The target is a MarR family winged helix-turn-helix transcriptional regulator.

Target sequence: MNLSELRRLGRALSNAALASMHNAVDNSLTGTEIAILDCVRVQNGLTVGEIARRSGFAQSRVSNVVADLAARGLLTLAVDPGDRRRSLVSRTAAVDAVLADSSSLDAAPTLQSLFDGASDDDTTRLIAALEEAARVIEPHAEAYRRSTGGRTAR

Starting minibinder sequence: SKVLEKLRAYREEQGGKVNLSDSELKQIADIIESYTADEAEDMLDIVKFYLKLKKIPPKDADSIVAYLREKYGQ

Co-folded model of the target and the binder:
């Protein structure tokens, strides 16, 4: 597997998950909106740049989505007291109800549907491989650990 | 967004034969905007997956995918 293939695989998995979250949670929010809200759920007071780095979306896209979510009452923006040129993004109480179900959704049905004609054995092997990759990555990726609900670091 | 406006125009042109809500068009636009022009087939794979999740009849799903391939394909 080369780096281009790794990137394409990661994007396919990420975008399938986003589409599945939209289908399962609240049709008024896109998958990208849900992902950005989830970043702020894990940690309030992030800048647009920090959300972009954590989510992997382009900063201009994050800025537009944050502005729209703030207009809809799901986020608040406050001027950064340390740098008045930027804003800190925080969730409102409304976000917790919207995201409660998405953070607990099982990925297995998504993975089973992503590949037409995949056997149950293929899907089981894929889930096991992804879980093993997550176990390998988790000790080395602080941002990843925070997004998984903050299980205690030892 | 310009992508969402094009999708709404496509739905209007179909004269009610395409049963996609505005929310579903927003999500399809979200998928399209996640990819660059040279990634069109990867984008279409995710759109097809999403249409299956939404239980869009295959005839309508194939029509939408053909439209998107023409507009955003290589």
């Amino acid at each position: 597997m080369n780096l281009s293939e790794l990137r394409r695989l990661g994007r396919a998995l990420s975008n399938a998950a986003l589409a599945s979250m939209h289908n399962a949670v609240d049709n008024s929010l896109t998958g990208t909106e849900i992902a950005i809200l989830d970043c702020v759920r894990v940690q309030n007071g992030l800048t647009v740049g920090e959300i972009a780095r954590r989510s992997g979306f382009a900063q201009s896209r994050v800025s537009n989505v944050v502005a729209d979510l703030a207009a809809r009452g799901l986020l608040t923006l406050a001027v950064d007291p340390g740098d008045r040129r930027r804003s800190l993004v925080s969730r409102t109480a409304a976000v917790d109800a919207v995201l409660a179900d998405s953070s607990s959704l099982d990925a297995a049905p998504t993975l089973q549907s992503l590949f037409d004609g995949a056997s149950d054995d293929d899907t089981t092997r894929l889930i096991a491989a992804l879980e093993e990759a997550a176990r390998v990555i988790e000790p080395h990726a602080e941002a990843y650990r925070r997004s998984t609900g903050g299980r205690t670091a030892r | 967004s310009k992508v969402l406006e094009k999708l709404r125009a496509y739905r209007e042109e179909q004269g009610g034969k395409v049963n996609l809500s505005d929310s579903e068009l927003k999500q399809i636009a979200d998928i399209i905007e996640s990819y660059t022009a040279d990634e069109a087939e990867d984008m279409l794979d995710i759109v097809k997956f999403y249409l299956k999740l939404k239980k869009i009849p295959p005839k309508d799903a194939d029509s939408i995918v053909a439209y998107l391939r023409e507009k955003y394909g290589q």

All structures and outcomes here come from computation, not from experiment.

In the binder's third helix, Leu53 rests against target Ser20. Does p.Leu53Ile compromise predicted binding relative to the starting design, our reference?

Result: No, it roughly matches it, and the reference stays. Isoleucine keeps the contact and also reaches target Asn23, suggesting that either branched hydrocarbon suits this spot.

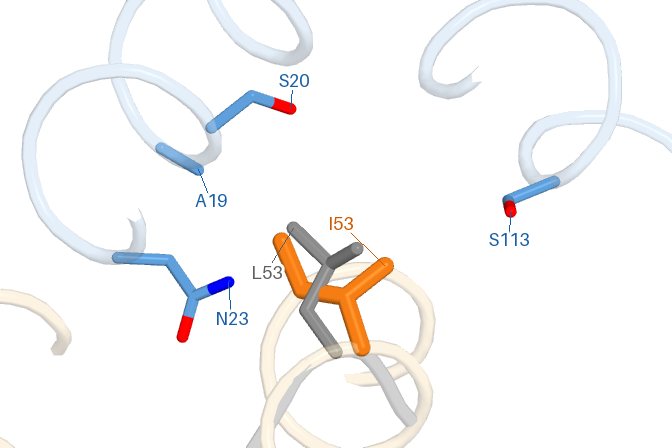
Binder p.Leu53Ile, with the old side chain in gray, the new one in orange, and target Ala19, Ser20, Asn23 and Ser113 in blue. Throughout, dashed lines are the polar contacts of just the one model drawn; the description keeps to bonds found in a majority of the models.

Binder Asp60, in the fourth helix, makes no lasting contact with the target. If we swap in p.Asp60Met, is the binder predicted to hold on any differently?

Result: Yes, it holds on better in the model and becomes the reference. Methionine makes no lasting contact either, so the interface does not explain the gain.

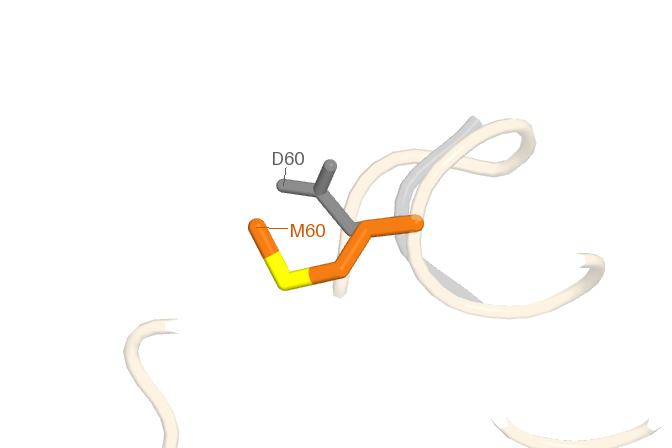
Binder p.Asp60Met, with no target residue near enough to show.

Phe49, in the binder's third helix, nestles against target Ala16, Ser113 and Leu114. Would you say p.Phe49Asp hurts or helps predicted binding?

Result: It hurts badly. No reliable bound arrangement emerges, probably because a short, charged side chain is costly to bury against this largely nonpolar patch.

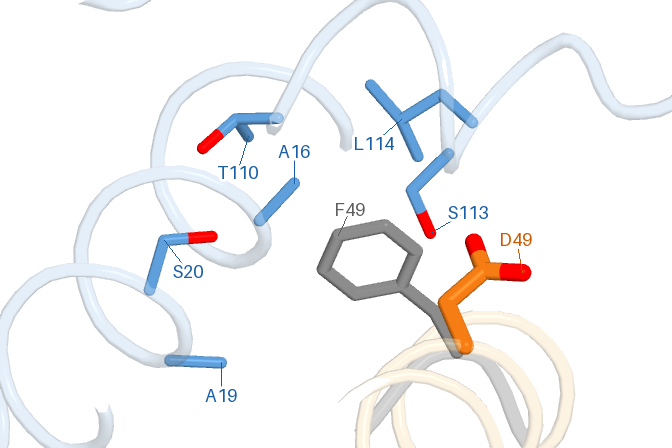
Binder p.Phe49Asp beside target Ala16, Ala19, Ser113 and Leu114.

From a binder loop, Glu39 forms salt bridges with target Arg7 and Arg11. Does p.Glu39Trp compromise modelled binding relative to the reference?

Result: Yes, severely. The binder can no longer be placed with confidence. Tryptophan is bulky and neutral, and presumably cannot replace the attraction between an acid and these arginines.

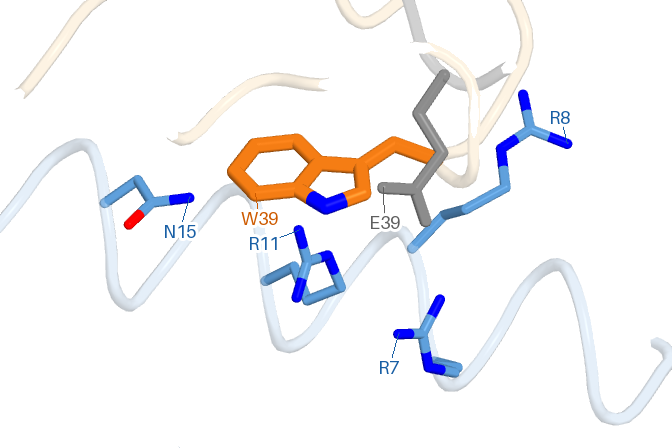
Binder p.Glu39Trp, overlaid on the earlier design's pose, near target Arg7, Arg8, Arg11 and Asn15.

Return to binder Phe49 and its target partners Ala16, Ser113 and Leu114. With p.Phe49Gln, should we expect a different hold on the target?

Result: Yes, the predicted hold is far weaker, and the binder's position is uncertain. Glutamine is uncharged, so aspartate's charge was probably not the whole problem: both remove a broad hydrophobic surface.

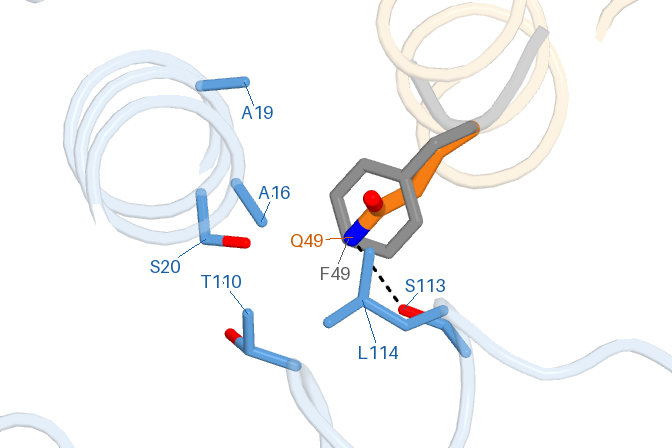
Binder p.Phe49Gln among target Ala16, Ala19, Ser113 and Leu114.

In the binder's second helix, Gln27 touches target His22 and hydrogen-bonds to the backbone of target Gly31. Does p.Gln27Tyr hurt or help computed binding?

Result: It helps, and joins Met60 in the reference. Tyrosine hydrogen-bonds to the target backbone at Leu18 and Ala19 while lying against Ala19, His22, Thr30 and Gly31. Its ring plausibly fills the space while its hydroxyl anchors it.

Elsewhere, binder Lys52 gains a hydrogen bond to the backbone of target Ser113, binder Leu53 trades target Ser20 for Ala19, and binder Tyr35 stops packing against target Asn15.

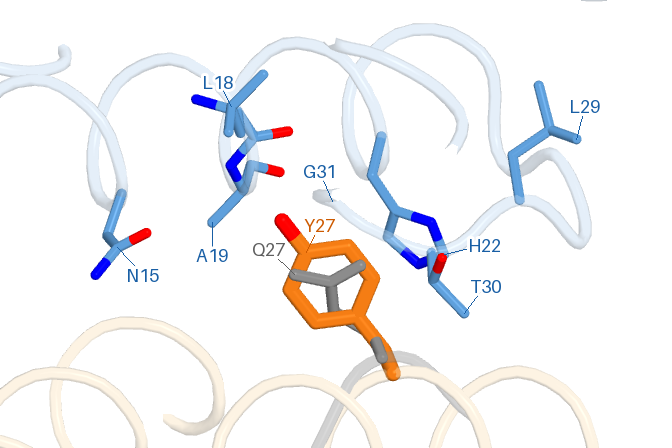
Binder p.Gln27Tyr with target Leu18, Ala19, His22, Thr30 and Gly31.

Binder Phe49 now covers target Ala16, Ala19, Ser113 and Leu114. Does p.Phe49Leu compromise predicted binding?

Result: Yes, it is plainly worse than the reference. Leucine keeps most of the patch but misses target Ala19, and binder Lys54 loses its hydrogen bond to target Asn23. Hydrophobic character seems to preserve the docking, with the larger ring giving a fuller fit.

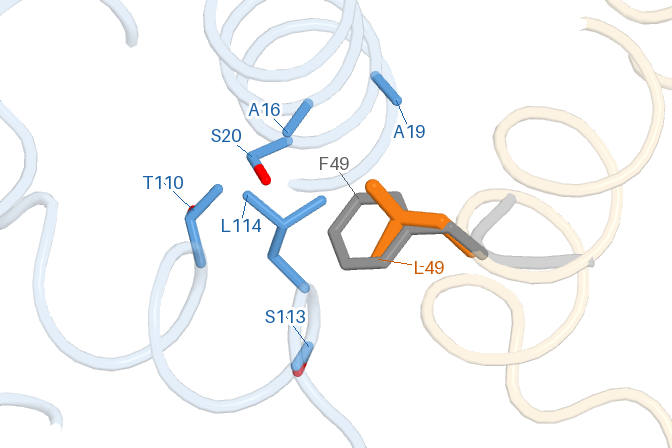
Binder p.Phe49Leu near target Ala16, Ala19, Ser113 and Leu114.

Ser23, in the binder's second helix, hydrogen-bonds to the backbone of target Asn27. If we introduce p.Ser23Leu, does the modelled grip change?

Result: Yes, it weakens greatly, leaving no dependable model of the complex. Leucine's side chain cannot make that bond, and may be too large to sit so near the target's loop.

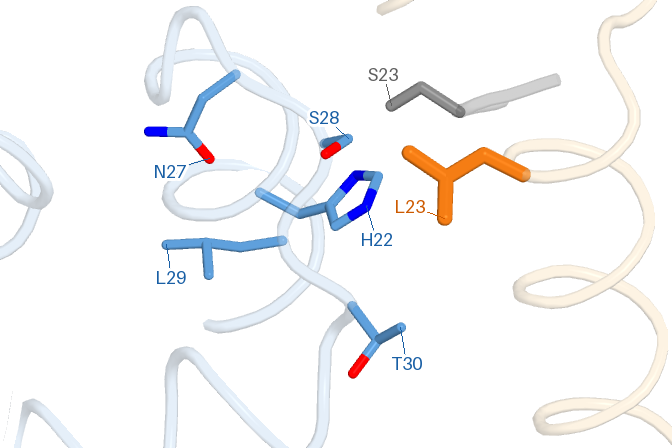
Binder p.Ser23Leu alongside target Asn27, Ser28, Leu29 and Thr30.

Binder Tyr27 bonds to the target backbone at Leu18 and Ala19 and contacts Ala19, His22, Thr30 and Gly31. Can you say whether p.Tyr27Ala hurts or helps predicted binding?

Result: It hurts a great deal. Alanine only grazes target Thr30. Binder Asp30 loses its contact with target Thr30 and its bond to the backbone of Thr32, and binder Lys54 loses its bond to target Asn23. Gains elsewhere, including a salt bridge from binder Lys26 to target Asp68, apparently cannot make up for the missing tyrosine.

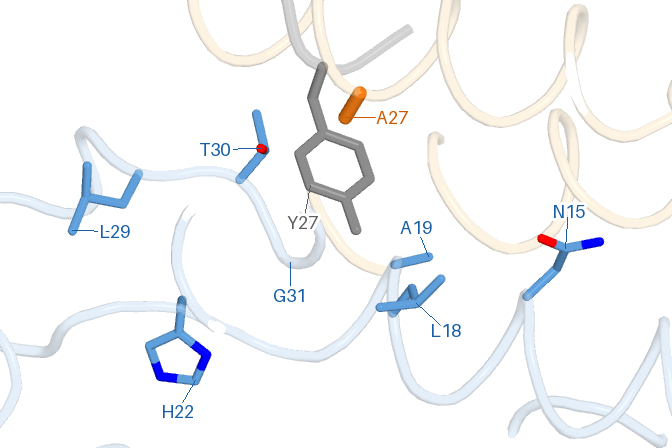
Binder p.Tyr27Ala with target Leu18, Ala19, His22, Thr30 and Gly31.

Consider again binder Glu39, paired with target Arg7 and Arg11. Does p.Glu39Lys compromise computed binding relative to the reference?

Result: Yes, by a wide margin. The binder shifts, with Lys39 bonding to the backbone of target Gly56 and binder Ser34 meeting target Thr32, Phe57 and Ala58. Binder Ser23 and Tyr27 lose their bonds to target Asn27 and Leu18, respectively. As with tryptophan, the lost salt bridges are a likely cause, perhaps compounded here by charge repulsion.

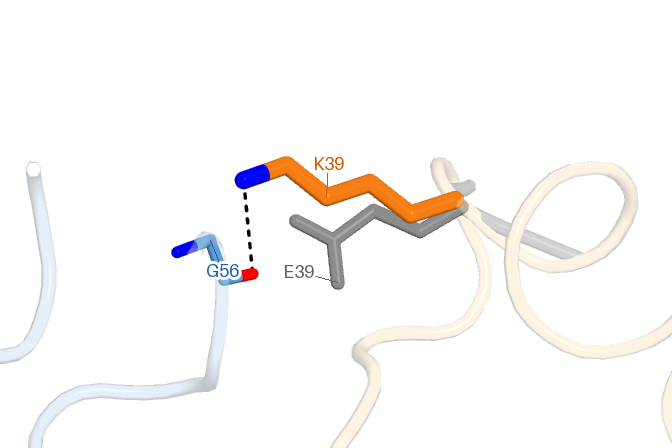
Binder p.Glu39Lys near target Gly56, with the old binder overlaid on the new pose.

In the reference, binder Leu53 leans on target Ala19. If we swap in p.Leu53Asn, is the predicted hold any different?

Result: Yes, it is much weaker. The new residue's backbone hydrogen-bonds to target Asn23, and binder Asp42 gains packing against target Arg8. However, binder Tyr27 stops packing against target Ala19, and binder Tyr50 loses its bond to target His22. Since isoleucine was tolerated, a nonpolar side chain here may help seat these tyrosines.

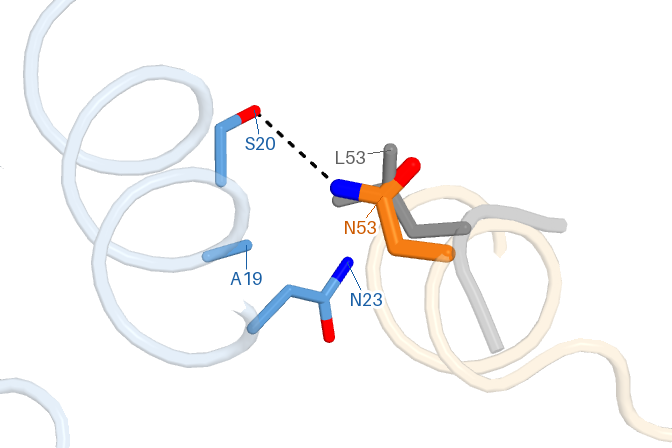
Binder p.Leu53Asn beside target Ala19, Ser20 and Asn23.

Recall how binder Tyr27 reaches past target His22, Thr30 and Gly31 to the backbone of Leu18 and Ala19. Does p.Tyr27Val hurt or help modelled binding?

Result: It hurts sharply. Valine touches target Ala19 and Thr30 but makes none of tyrosine's hydrogen bonds. Despite added packing elsewhere, binder Ser23 and Asp30 lose their bonds to the target backbone. Like alanine, valine seems to lack the reach and polar tip that suit this site.

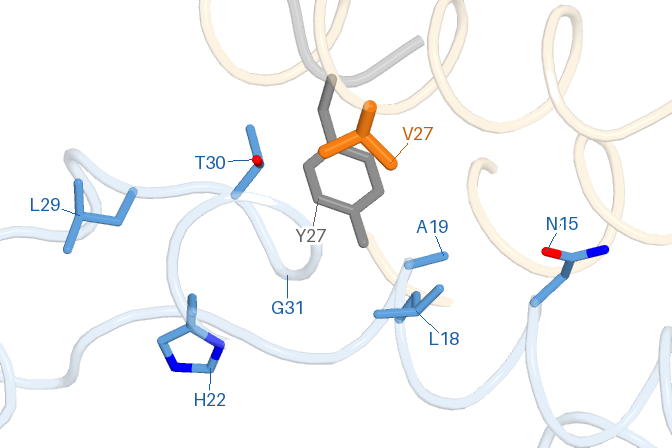
Binder p.Tyr27Val among target Leu18, Ala19, His22, Thr30 and Gly31.

Binder Leu53 still sits against target Ala19. Does p.Leu53Lys compromise predicted binding relative to the reference?

Result: Yes, drastically, and no convincing docking is found. Together with isoleucine and asparagine, lysine suggests that this position accepts branched hydrocarbon far more readily than a polar or charged group.

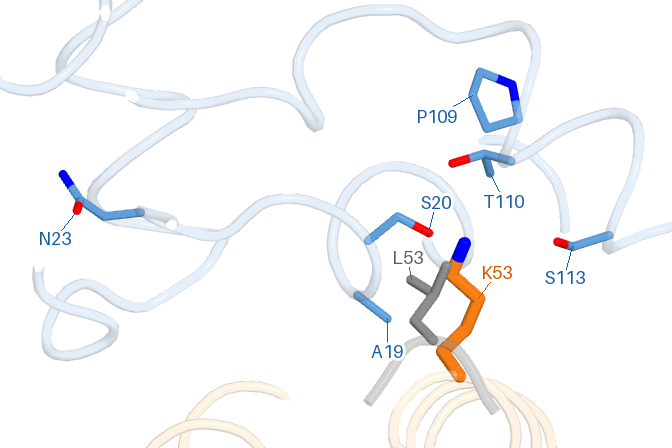
Binder p.Leu53Lys near target Ala19, Ser20, Asn23 and Ser113.

Tyr35, in a binder loop, lies against target Arg11 and hydrogen-bonds to target Asn15. With p.Tyr35Arg, does the computed hold change?

Result: Yes, it falls steeply. Arginine finds no stable target partner. Binder Ser34 loses its backbone bond to target Arg11 and binder Ile46 leaves target Ala12, although binder Leu53 regains target Ser20. The target's nearby arginine may repel the new charge where it accommodated a neutral ring.

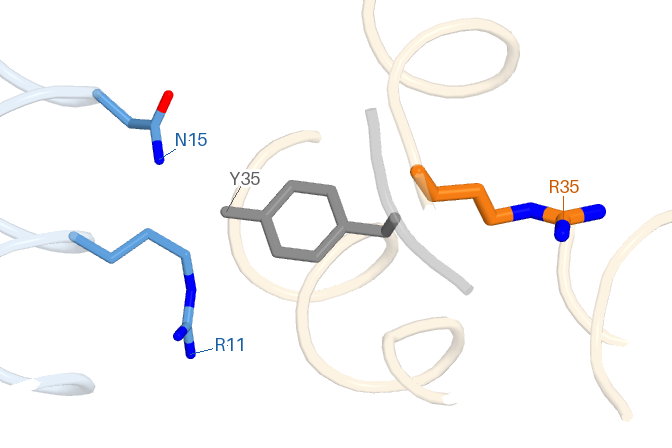
Binder p.Tyr35Arg with target Arg11 and Asn15.

Lys54, in the binder's third helix, hydrogen-bonds to target Asn23. Would you say p.Lys54Arg hurts or helps predicted binding?

Result: It helps, and is carried into the reference. Arginine keeps that bond and adds a salt bridge to target Asp26. Its longer side chain and broad charged tip probably let it serve both partners at once.

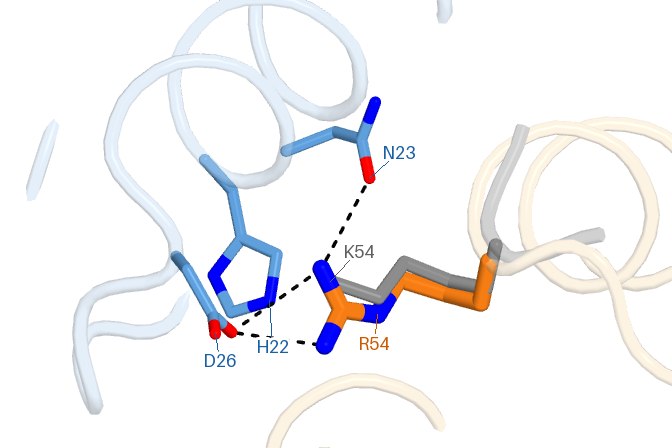
Binder p.Lys54Arg beside target His22, Asn23 and Asp26.

Binder Arg54 now engages target Asn23 and Asp26. Does p.Arg54His compromise modelled binding relative to this reference?

Result: Yes, heavily, so arginine stays. Histidine merely brushes target His22 and Asn23, while binder Tyr50 loses its bond to the former and binder Leu53 its contact with the latter. Shorter and mostly uncharged, histidine seems unable to do what lysine or arginine does here.

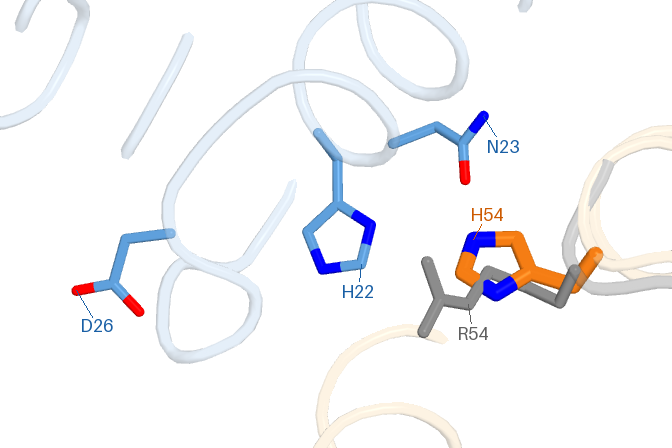
Binder p.Arg54His beside target His22, Asn23 and Asp26.

The best design overall combines p.Gln27Tyr, p.Lys54Arg and p.Asp60Met. It has a confidently modelled interface and is predicted to bind far better than the starting design.

Final sequence: SKVLEKLRAYREEQGGKVNLSDSELKYIADIIESYTADEAEDMLDIVKFYLKLRKIPPKMADSIVAYLREKYGQ

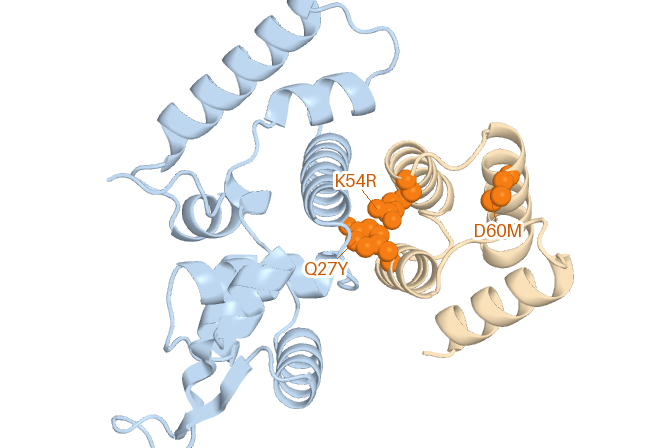
The whole final complex, with the target in pale blue, the binder in pale orange, and the side chains changed from the start as orange spheres.

What, then, does this target want? On the binder's second helix, the predictions favor a small hydrogen-bonding serine at 23 and a tyrosine at 27 that both packs and reaches the target backbone. In the binder's loop, they favor tyrosine at 35 and an acid at 39, facing the target's arginines. On its third helix, they favor phenylalanine at 49, leucine or isoleucine at 53, and arginine at 54 to span target Asn23 and Asp26. Binder Met60 is favored for no evident structural reason.

Other modelled contacts, untested by substitution, include salt bridges from binder Asp30, Asp42 and Lys52 to target Arg61, Arg8 and Asp116, respectively, and packing by binder Ile46 and Tyr50.

In the binder, the predictions argue against hydrophobic bulk at 23, small side chains at 27, positive charge at 35, loss of the acid at 39, polar or charged residues at 49 and 53, and histidine at 54. Even leucine at 49 falls short of the ring.